A tyrosine on a β-strand, with a histidine, an arginine and several acidic residues around it, marks the site studied here on RelA, the bifunctional (p)ppGpp synthase/hydrolase of Mycobacterium tuberculosis. The binder is a nanobody of 121 residues. All structures and changes in binding described below are computational predictions, and none has been observed experimentally.

Target sequence: MRSQPDRTVDVTWAPTGQSVFLVNIQVEALDRARLLSDVTRTLSDQHVNILSAAVHTTRDRIAYSRFTFEMADPSHLDSVLQSVRGISGVYDVYRVTNL

Starting nanobody: QVQLVESGGGLVQAGGSLRLSCAASGFTVSSHMMHWYRQAPGKEREWVAAISAYEGRTHYADSVKGRFTISRDNAKNTVYLQMNSLKPEDTAVYYCNVYIMDYSGGLDEYWGQGTQVTVSS

The two are predicted to dock like this:
């Protein structure tokens, strides 16, 4: 039924090495001081190219953030997610696809 | 279309147990972080528990840690909340919730209708 392995969605590579892997992630976390700066610093330290971010905080103090970035090597994605997951206050981070 | 249907609520004596179910359709529960919330009369809705996408890590509000367990059955596309050692202050309508990102970058929120849990002294 599912056409994709575990955490891989769709990856398309150009044949000439111009390929980028476009990623949307959602970060769900307990809201706290400097949460979003810690997330963005962690992403920047992973050398991904951040294209956009959207941030919402609910009345129950859960922060929902969506980041769009590009990366050249899709095998690097799990390392990026693990780094974000290690940030204090982060409940979860996962790739999101728009269908 | 996305639907969440909670069931399993009822009246129970303090110290008792209940298991709530959230049957989901229109998306795959294992691909999204799923939440339970509750709202007591006259109070704001409060977050209770969550189970993460894929690996299924669980998180709990301090008020329910050690007493409540969130789980899911991916084959049934259903999320559960096992509630043990219930207290009168657990009395509330319990809601299942998911946030799903749309293509435009918005975060769509979906809620079930809720199921009433009443814990008597």
């Amino acid at each position: 039924m599912r056409s994709q392995p575990d955490r891989t969605v769709d990856v398309t590579w150009a044949p000439t090495g111009q390929s980028v892997f476009l990623v949307n992630i959602q970060v769900e976390a307990l809201d706290r001081a400097r949460l979003l700066s810690d997330v963005t610093r962690t992403l920047s330290d992973q050398h991904v190219n951040i294209l956009s971010a959207a941030v919402h905080t609910t009345r129950d103090r859960i922060a929902y953030s969506r980041f769009t970035f590009e990366m050249a090597d899709p095998s690097h994605l799990d390392s990026v997610l693990q780094s974000v997951r290690g940030i204090s206050g982060v409940y979860d981070v996962y790739r999101v696809t728009n269908l | 279309q996305v639907q969440l249907v909670e069931s399993g609520g009822g009246l129970v004596q303090a110290g008792g147990s209940l298991r709530l179910s959230c049957a989901a359709s229109g998306f795959t529960v294992s691909s999204h972080m799923m939440h339970w919330y509750r709202q007591a009369p006259g109070k704001e809705r409060e977050w209770v528990a969550a189970i993460s996408a894929y690996e299924g890590r669980t998180h709990y509000a301090d008020s329910v840690k050690g007493r409540f367990t969130i789980s899911r059955d991916n084959a049934k596309n259903t999320v559960y909340l096992q509630m043990n050692s219930l207290k009168p202050e657990d009395t509330a309508v319990y809601y299942c919730n998911v946030y799903i990102m749309d293509y435009s970058g918005g975060l769509d929120e979906y809620w079930g209708q809720g199921t009433q849990v009443t814990v008597s002294s």

Residues are numbered sequentially along each chain, not by an antibody scheme. In the starting complex, the binder's CDR1 reaches the target's Glu28 and that tyrosine, Tyr64. CDR2 lies against target Tyr91, Asp92 and Tyr94, while CDR3 meets target His56, Tyr64 and Arg66. Each variant is made from the best design so far and compared with it.

Following M101I in CDR3, the complex shows impaired predicted binding. The binder's Met101 rests against target Arg66, whereas the isoleucine variant cannot be placed reliably on the target. Isoleucine is shorter and branches next to the backbone, so it may fail to follow the arginine side chain as flexible methionine can. Met101 stays.

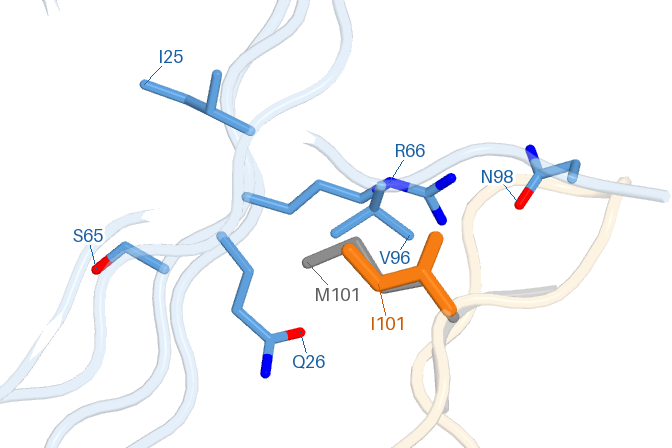
M101I near target Gln26 and Arg66, with the variant laid onto the earlier design's pose, the old side chain in gray, the new one in orange and target residues in blue. Here and below, any dashes link polar atoms that lie close in one sampled model; some don't hold up in repeat predictions, and the text doesn't count them.

Y99F, also in CDR3, probably leaves the binder holding the target less tightly, according to the model. The binder's Tyr99 lies against target Tyr64, and with phenylalanine the binding geometry becomes uncertain. Only a hydroxyl is removed, and it has no identified hydrogen bond to the target, so the contacts do not explain the loss.

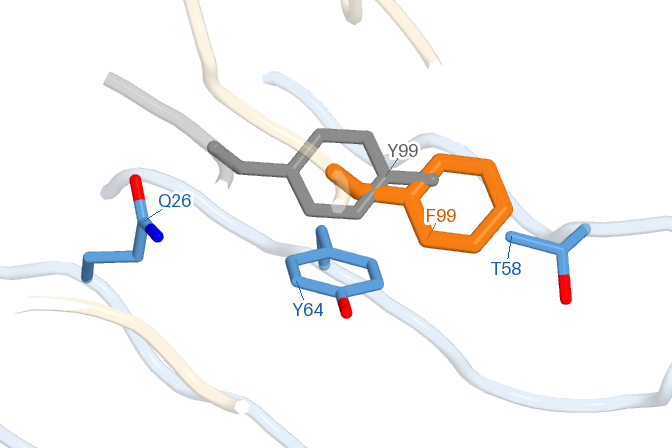
Y99F with target Gln26, Thr58 and Tyr64.

The H35V variant seems, in the prediction, to bind less strongly than the best design so far. His35 in CDR1 hydrogen-bonds to target Glu28 and Tyr64. Valine is shorter and has no polar group to offer either partner, which may be why no dependable complex emerges. The histidine is retained.

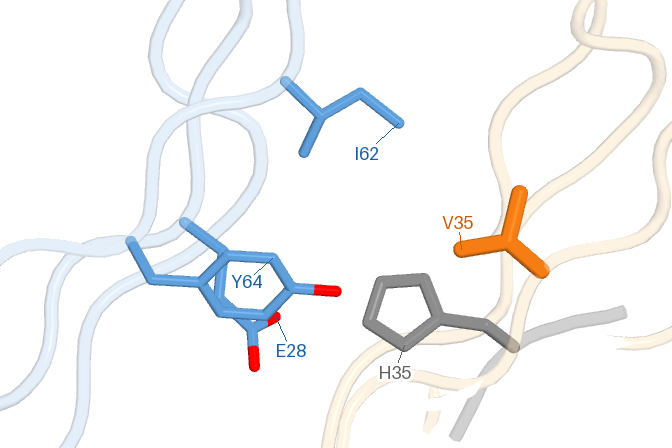
H35V with target Glu28, Ile62 and Tyr64.

Predicted affinity after H59Y/L107G is reduced. His59 in CDR2 touches target Tyr91 and hydrogen-bonds to its backbone, and Leu107 in CDR3 covers target His56 and Tyr64. Tyrosine could displace that hydrogen bond, while glycine removes a nonpolar side chain and loosens the loop. The variant has no well-defined pose, and either mutation could be responsible.

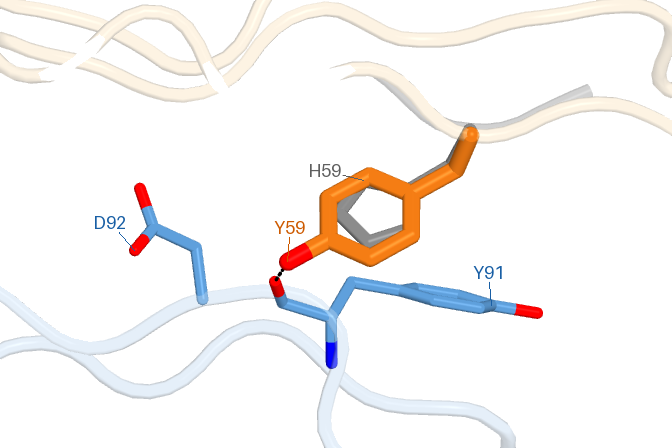
H59Y with target Tyr91 and Asp92.

Following Y54H/Y99H, modelled binding is essentially unchanged. His54 in CDR2 keeps the contact that tyrosine makes with target Tyr94. His99 in CDR3 keeps target Tyr64 and also reaches Thr58, and the binder's Arg57 gains a hydrogen bond to the backbone of target Tyr91. The smaller rings appear to be adequate substitutes as a pair, but neither is carried forward.

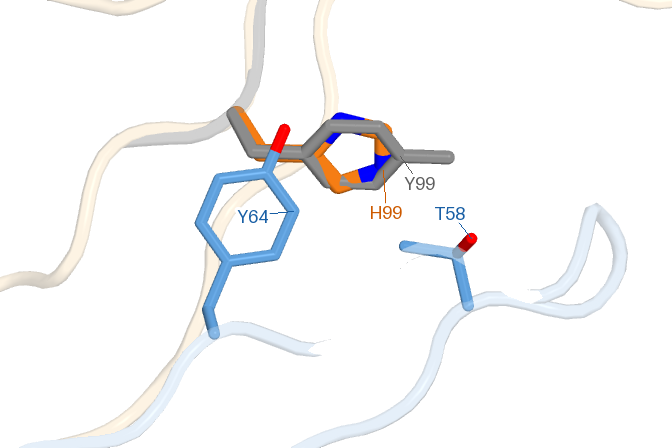
Y99H with target Thr58 and Tyr64, with the old binder laid onto the new pose.

Y103W is expected to leave the binder attached about as tightly as before. Tyr103 in CDR3 only grazes target Asn98, and tryptophan makes no persistent contact, although the binder's Met101 now reaches target Tyr64. A larger ring seems to offer little at this edge of the interface, and the starting design remains the reference.

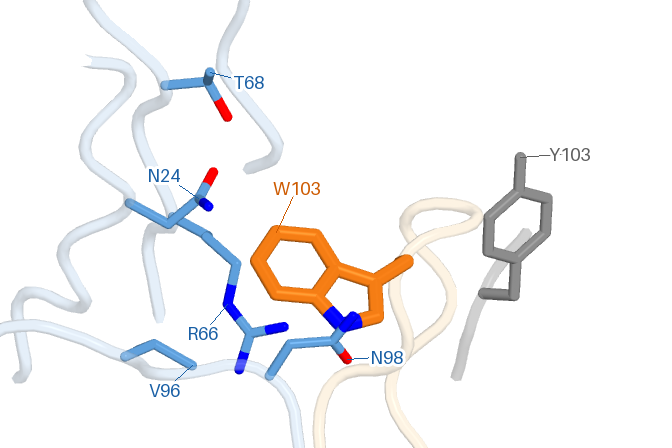
Y103W near target Asn24, Arg66 and Asn98, with the old binder laid onto the new pose.

The E55D/R57E variant appears to bind less strongly in the model. In CDR2, Glu55 brushes target Gln82 and Arg85, and Arg57 lies against Arg85 despite their like charges. Reversing the charge at position 57 could relieve that repulsion, but it also makes the loop more acidic near target Asp92. No reliable pose is available to test this explanation, and both mutations are dropped.

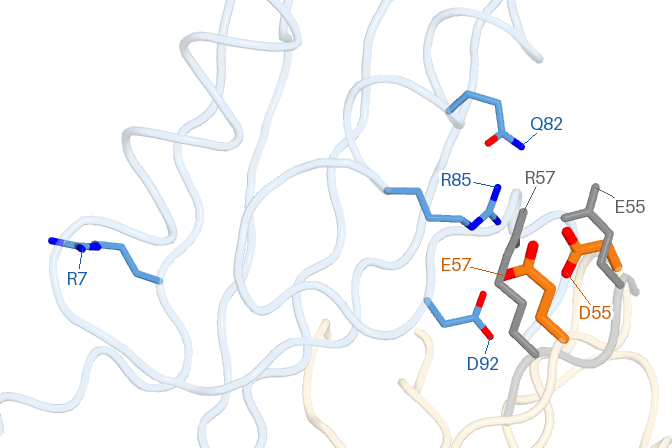
E55D/R57E with target Gln82, Arg85 and Asp92.

Computed affinity after M101L is reduced. As with isoleucine, the CDR3 contact with target Arg66 gives way to an ill-defined complex. Leucine branches farther from the backbone, so the shared shortcoming may be the loss of methionine's long, unbranched chain. Hydrophobicity alone does not seem sufficient here.

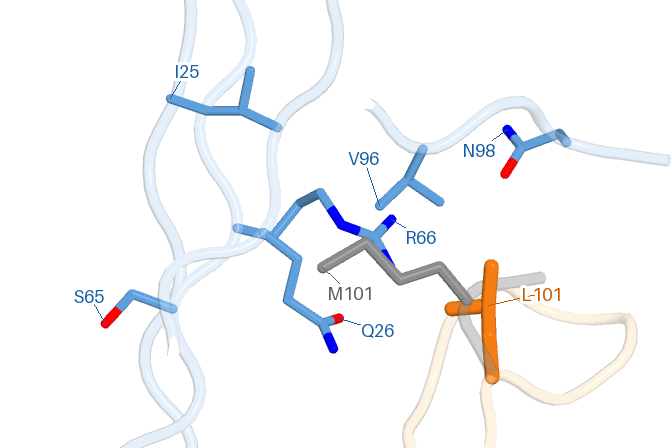
M101L with target Gln26, Ser65 and Arg66.

Following S31T/A53S, the complex again shows impaired predicted binding. Ser31 in CDR1 has no lasting contact with the target, while Ala53 in CDR2 touches target Tyr94 and hydrogen-bonds through its backbone to Asp92. Both changes are small, yet the variant cannot be positioned with confidence. The contacts do not show why, and the pair is discarded.

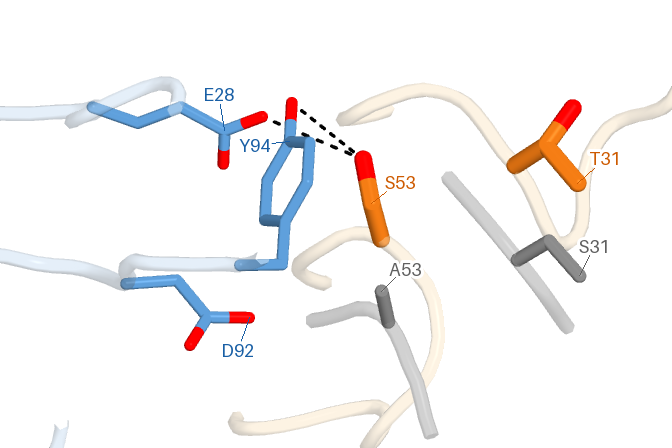
S31T/A53S with target Glu28, Asp92 and Tyr94.

A53S/Y99V probably leaves the binder holding the target more tightly, as modelled. Ser53 keeps the backbone hydrogen bond to target Asp92 and adds its hydroxyl as a partner for that residue, while Val99 still touches target Tyr64. The pose shifts. The binder's Tyr54 now hydrogen-bonds to target Gln82 and, through its backbone, to Asp92, and it leans on Arg85. Binder Arg57 leaves its like-charge contact with target Arg85, and binder His35 loses its bond to target Tyr64.

Better polar pairing along CDR2 is a plausible reason for the gain. However, A53S also occurs in the preceding variant, so it cannot take the credit alone. Both mutations are carried forward.

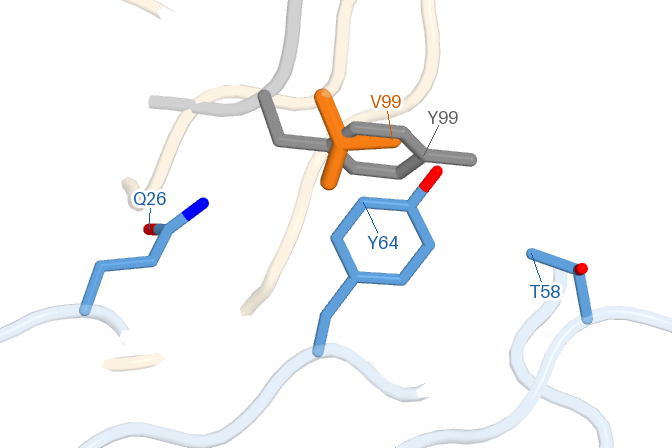
Y99V with target Gln26, Thr58 and Tyr64.

The E55W/R57S variant is predicted to bind more strongly than the best design so far. Neither original CDR2 residue has a steady contact at this stage. Trp55 lies against target Arg85 and Asp92 and hydrogen-bonds to Asp92 through its backbone, while Ser57 bonds to the backbone of target Tyr91. The pose shifts again: binder Met33 trades target Tyr91 and Asp92 for Ile62 and Tyr64, and binder His35 exchanges its bond to target Glu28 for one to Tyr64.

An indole offers a broad face to an arginine, and serine suits close approach to a backbone. The pair thus seems to turn idle charged residues into useful ones, though their contributions are not separated. Both are kept.

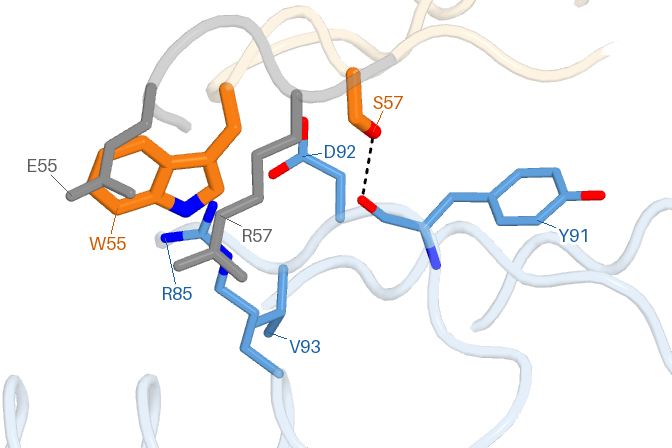
E55W/R57S with target Arg85, Tyr91 and Asp92.

Predicted affinity after M101D is reduced. The new CDR3 aspartate forms a salt bridge with target Arg66 in place of methionine's packing contact. An exposed ion pair competes with water and may not repay the loss of a long nonpolar chain, consistent with the isoleucine and leucine results. Met101 stays.

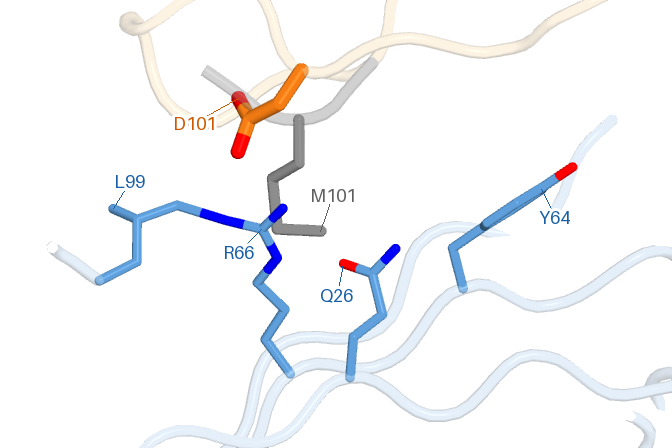
M101D with target Gln26, Tyr64 and Arg66.

Following L107F, the complex shows improved predicted binding. In the current pose, Leu107 in CDR3 touches only target His56, whereas phenylalanine spans His56 and Tyr64. The binder's Glu109 also gains a hydrogen bond to target His56. A flat ring probably covers these aromatic side chains better than leucine does. This gain belongs to a single mutation, which is carried forward.

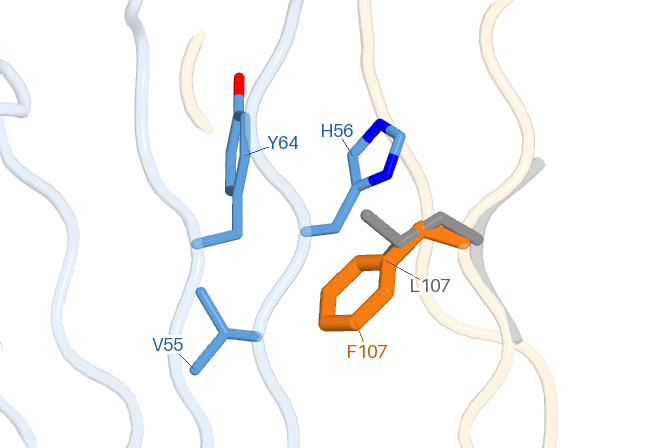
L107F with target Val55, His56 and Tyr64.

V99Y, which restores the original residue, is expected to leave the binder attached more tightly. Valine touches target Tyr64, and tyrosine extends the contact to Thr58. The binder's Met101 gains target His56 and Tyr64, and framework Tyr37 hydrogen-bonds to target Asp60. These gains apparently outweigh the loss of binder Arg45's salt bridge to target Asp60 and binder Glu109's bond to target His56. Valine's presence in an earlier improvement therefore does not make it the preferred residue in this setting. Tyr99 is adopted.

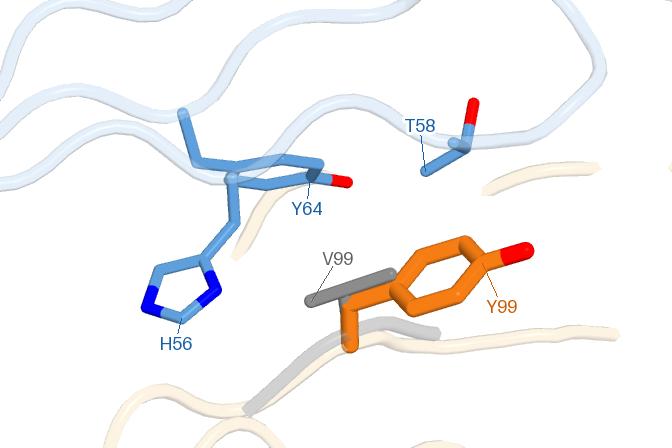
V99Y with target His56, Thr58 and Tyr64.

The Y99E/F107W variant seems, by computation, to bind less strongly than the best design so far. Glu99 keeps target Thr58 and Tyr64 and hydrogen-bonds to His56, and binder Glu109 gains a salt bridge with target Arg59. However, Trp107 lacks the contact with target Thr58 that Phe107 now makes. Binder Met101 also loses target His56 and Tyr64, along with its backbone hydrogen bond to Arg66. The new polar contacts appear not to compensate for the disturbed CDR3 packing, and neither mutation is kept.

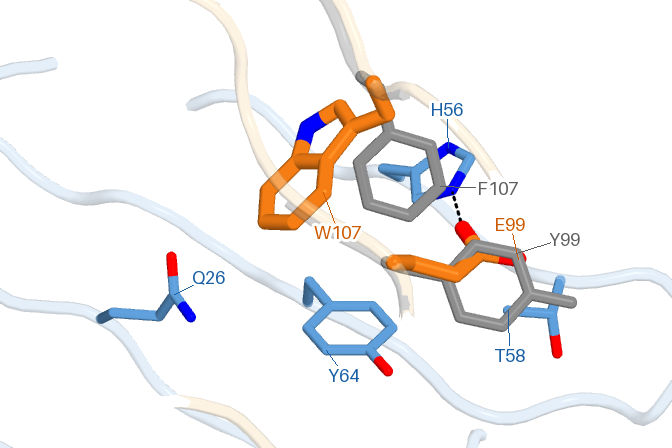
Y99E/F107W with target His56, Thr58 and Tyr64.

Modelled affinity after Y99L is reduced. Leucine keeps target Tyr64 but not Thr58. Binder Tyr37 loses its bond to target Asp60, and binder Met101 loses target His56 and Tyr64. This largely undoes the gains of V99Y, suggesting that tyrosine supports neighbouring contacts in this pose in a way that the aliphatic residues do not.

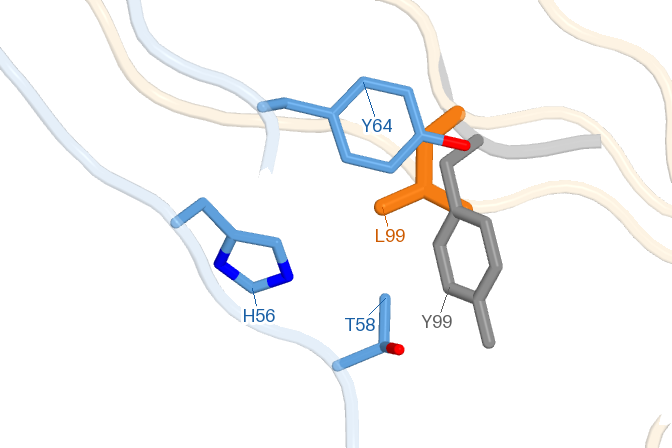
Y99L with target His56, Thr58 and Tyr64.

Following S53V, predicted binding is severely impaired. By now Ser53 in CDR2 touches target Tyr94 and hydrogen-bonds to Glu28 and Tyr94, while its backbone bonds to target Glu28 and Asp92. The valine variant has no credible pose. Alanine is accommodated in the starting design, so branched bulk in a tight polar space probably matters in addition to the missing hydroxyl.

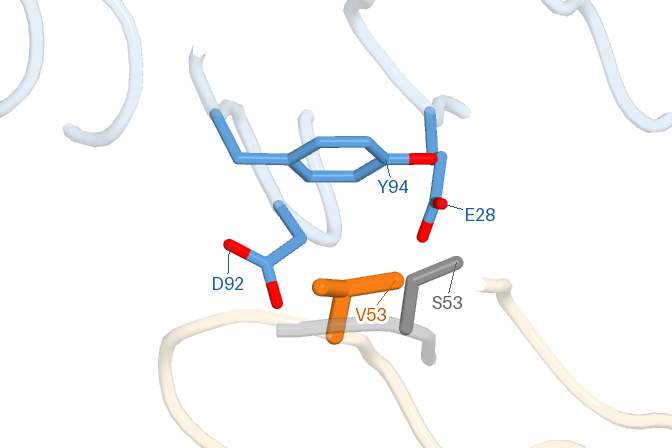
S53V with target Glu28, Asp92 and Tyr94.

S52W probably leaves the binder holding the target far less tightly, according to the prediction. Ser52 in CDR2 sits against target Tyr91 and Asp92 and hydrogen-bonds to the latter. With tryptophan, no trustworthy arrangement is found. The large ring likely cannot fit without pushing the loop away from its polar partners, and serine is retained.

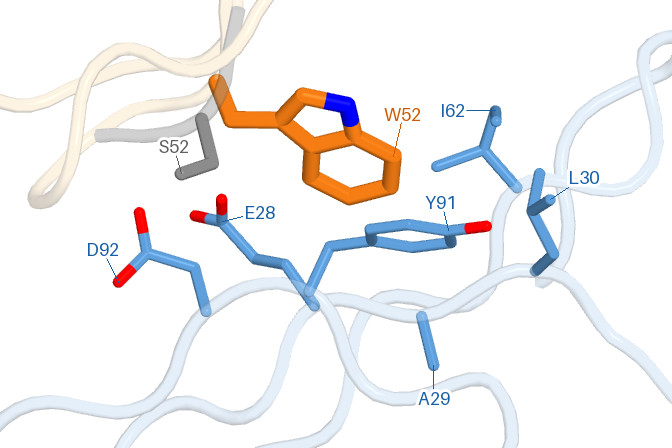
S52W with target Glu28, Tyr91 and Asp92.

The M33F variant appears to bind less strongly in the model. Phenylalanine keeps the contacts of CDR1 Met33 with target Glu28, Ile62 and Tyr64 and adds Tyr91. Binder Met101, however, loses target His56 and its backbone hydrogen bond to Arg66. The rigid ring may gain local contact at the expense of CDR3's fit, and Met33 stays.

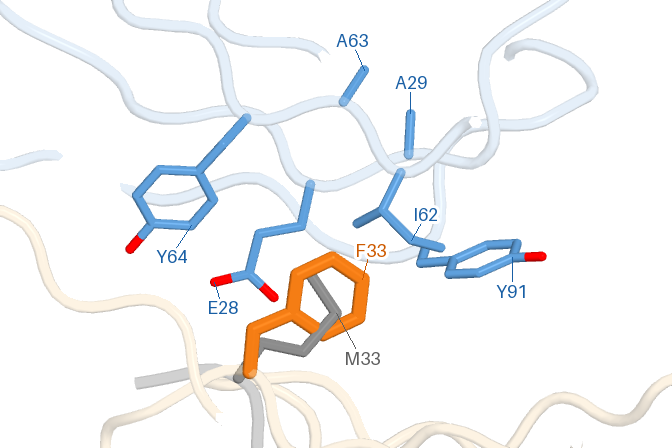
M33F with target Glu28, Ile62, Tyr64 and Tyr91.

The best design overall is the one obtained with V99Y, which differs from the start by A53S/E55W/R57S/L107F. It is predicted to bind far better than the starting nanobody, and its interface is modelled with confidence.

Final nanobody: QVQLVESGGGLVQAGGSLRLSCAASGFTVSSHMMHWYRQAPGKEREWVAAISSYWGSTHYADSVKGRFTISRDNAKNTVYLQMNSLKPEDTAVYYCNVYIMDYSGGFDEYWGQGTQVTVSS

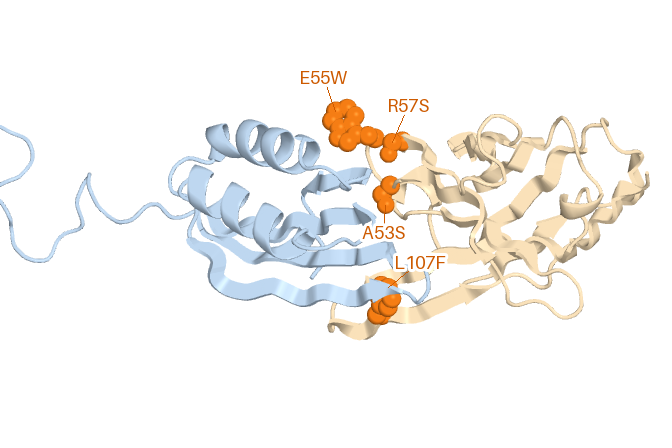
The whole final complex, with the target in pale blue, the binder in pale orange and the side chains that differ from the start as orange spheres.

The predictions favor a binder that serves two neighbouring patches. At the polar patch around target Glu28, Tyr91, Asp92 and Tyr94, they favor small hydroxyl side chains at binder positions 52 and 53, with the CDR2 backbone close enough to hydrogen-bond to target Asp92. Binder Tyr54 and His59 rest on target Tyr94 and Tyr91, respectively. Tryptophan at binder position 55, against target Arg85, and serine at 57 are favored as a pair.

At the patch formed by target His56, Thr58, Tyr64 and Arg66, the predictions favor tyrosine at binder position 99, phenylalanine at 107 and flexible methionine at 101. Between the patches, they favor methionine at binder position 33 and a hydrogen-bonding histidine at 35, with framework Tyr37 and Trp47 meeting target Asp60.

The changes to avoid, on these predictions, are added bulk at binder positions 52 and 53, a rigid ring at 33, shorter or branched replacements for Met101, and charged contacts gained at the cost of CDR3 packing.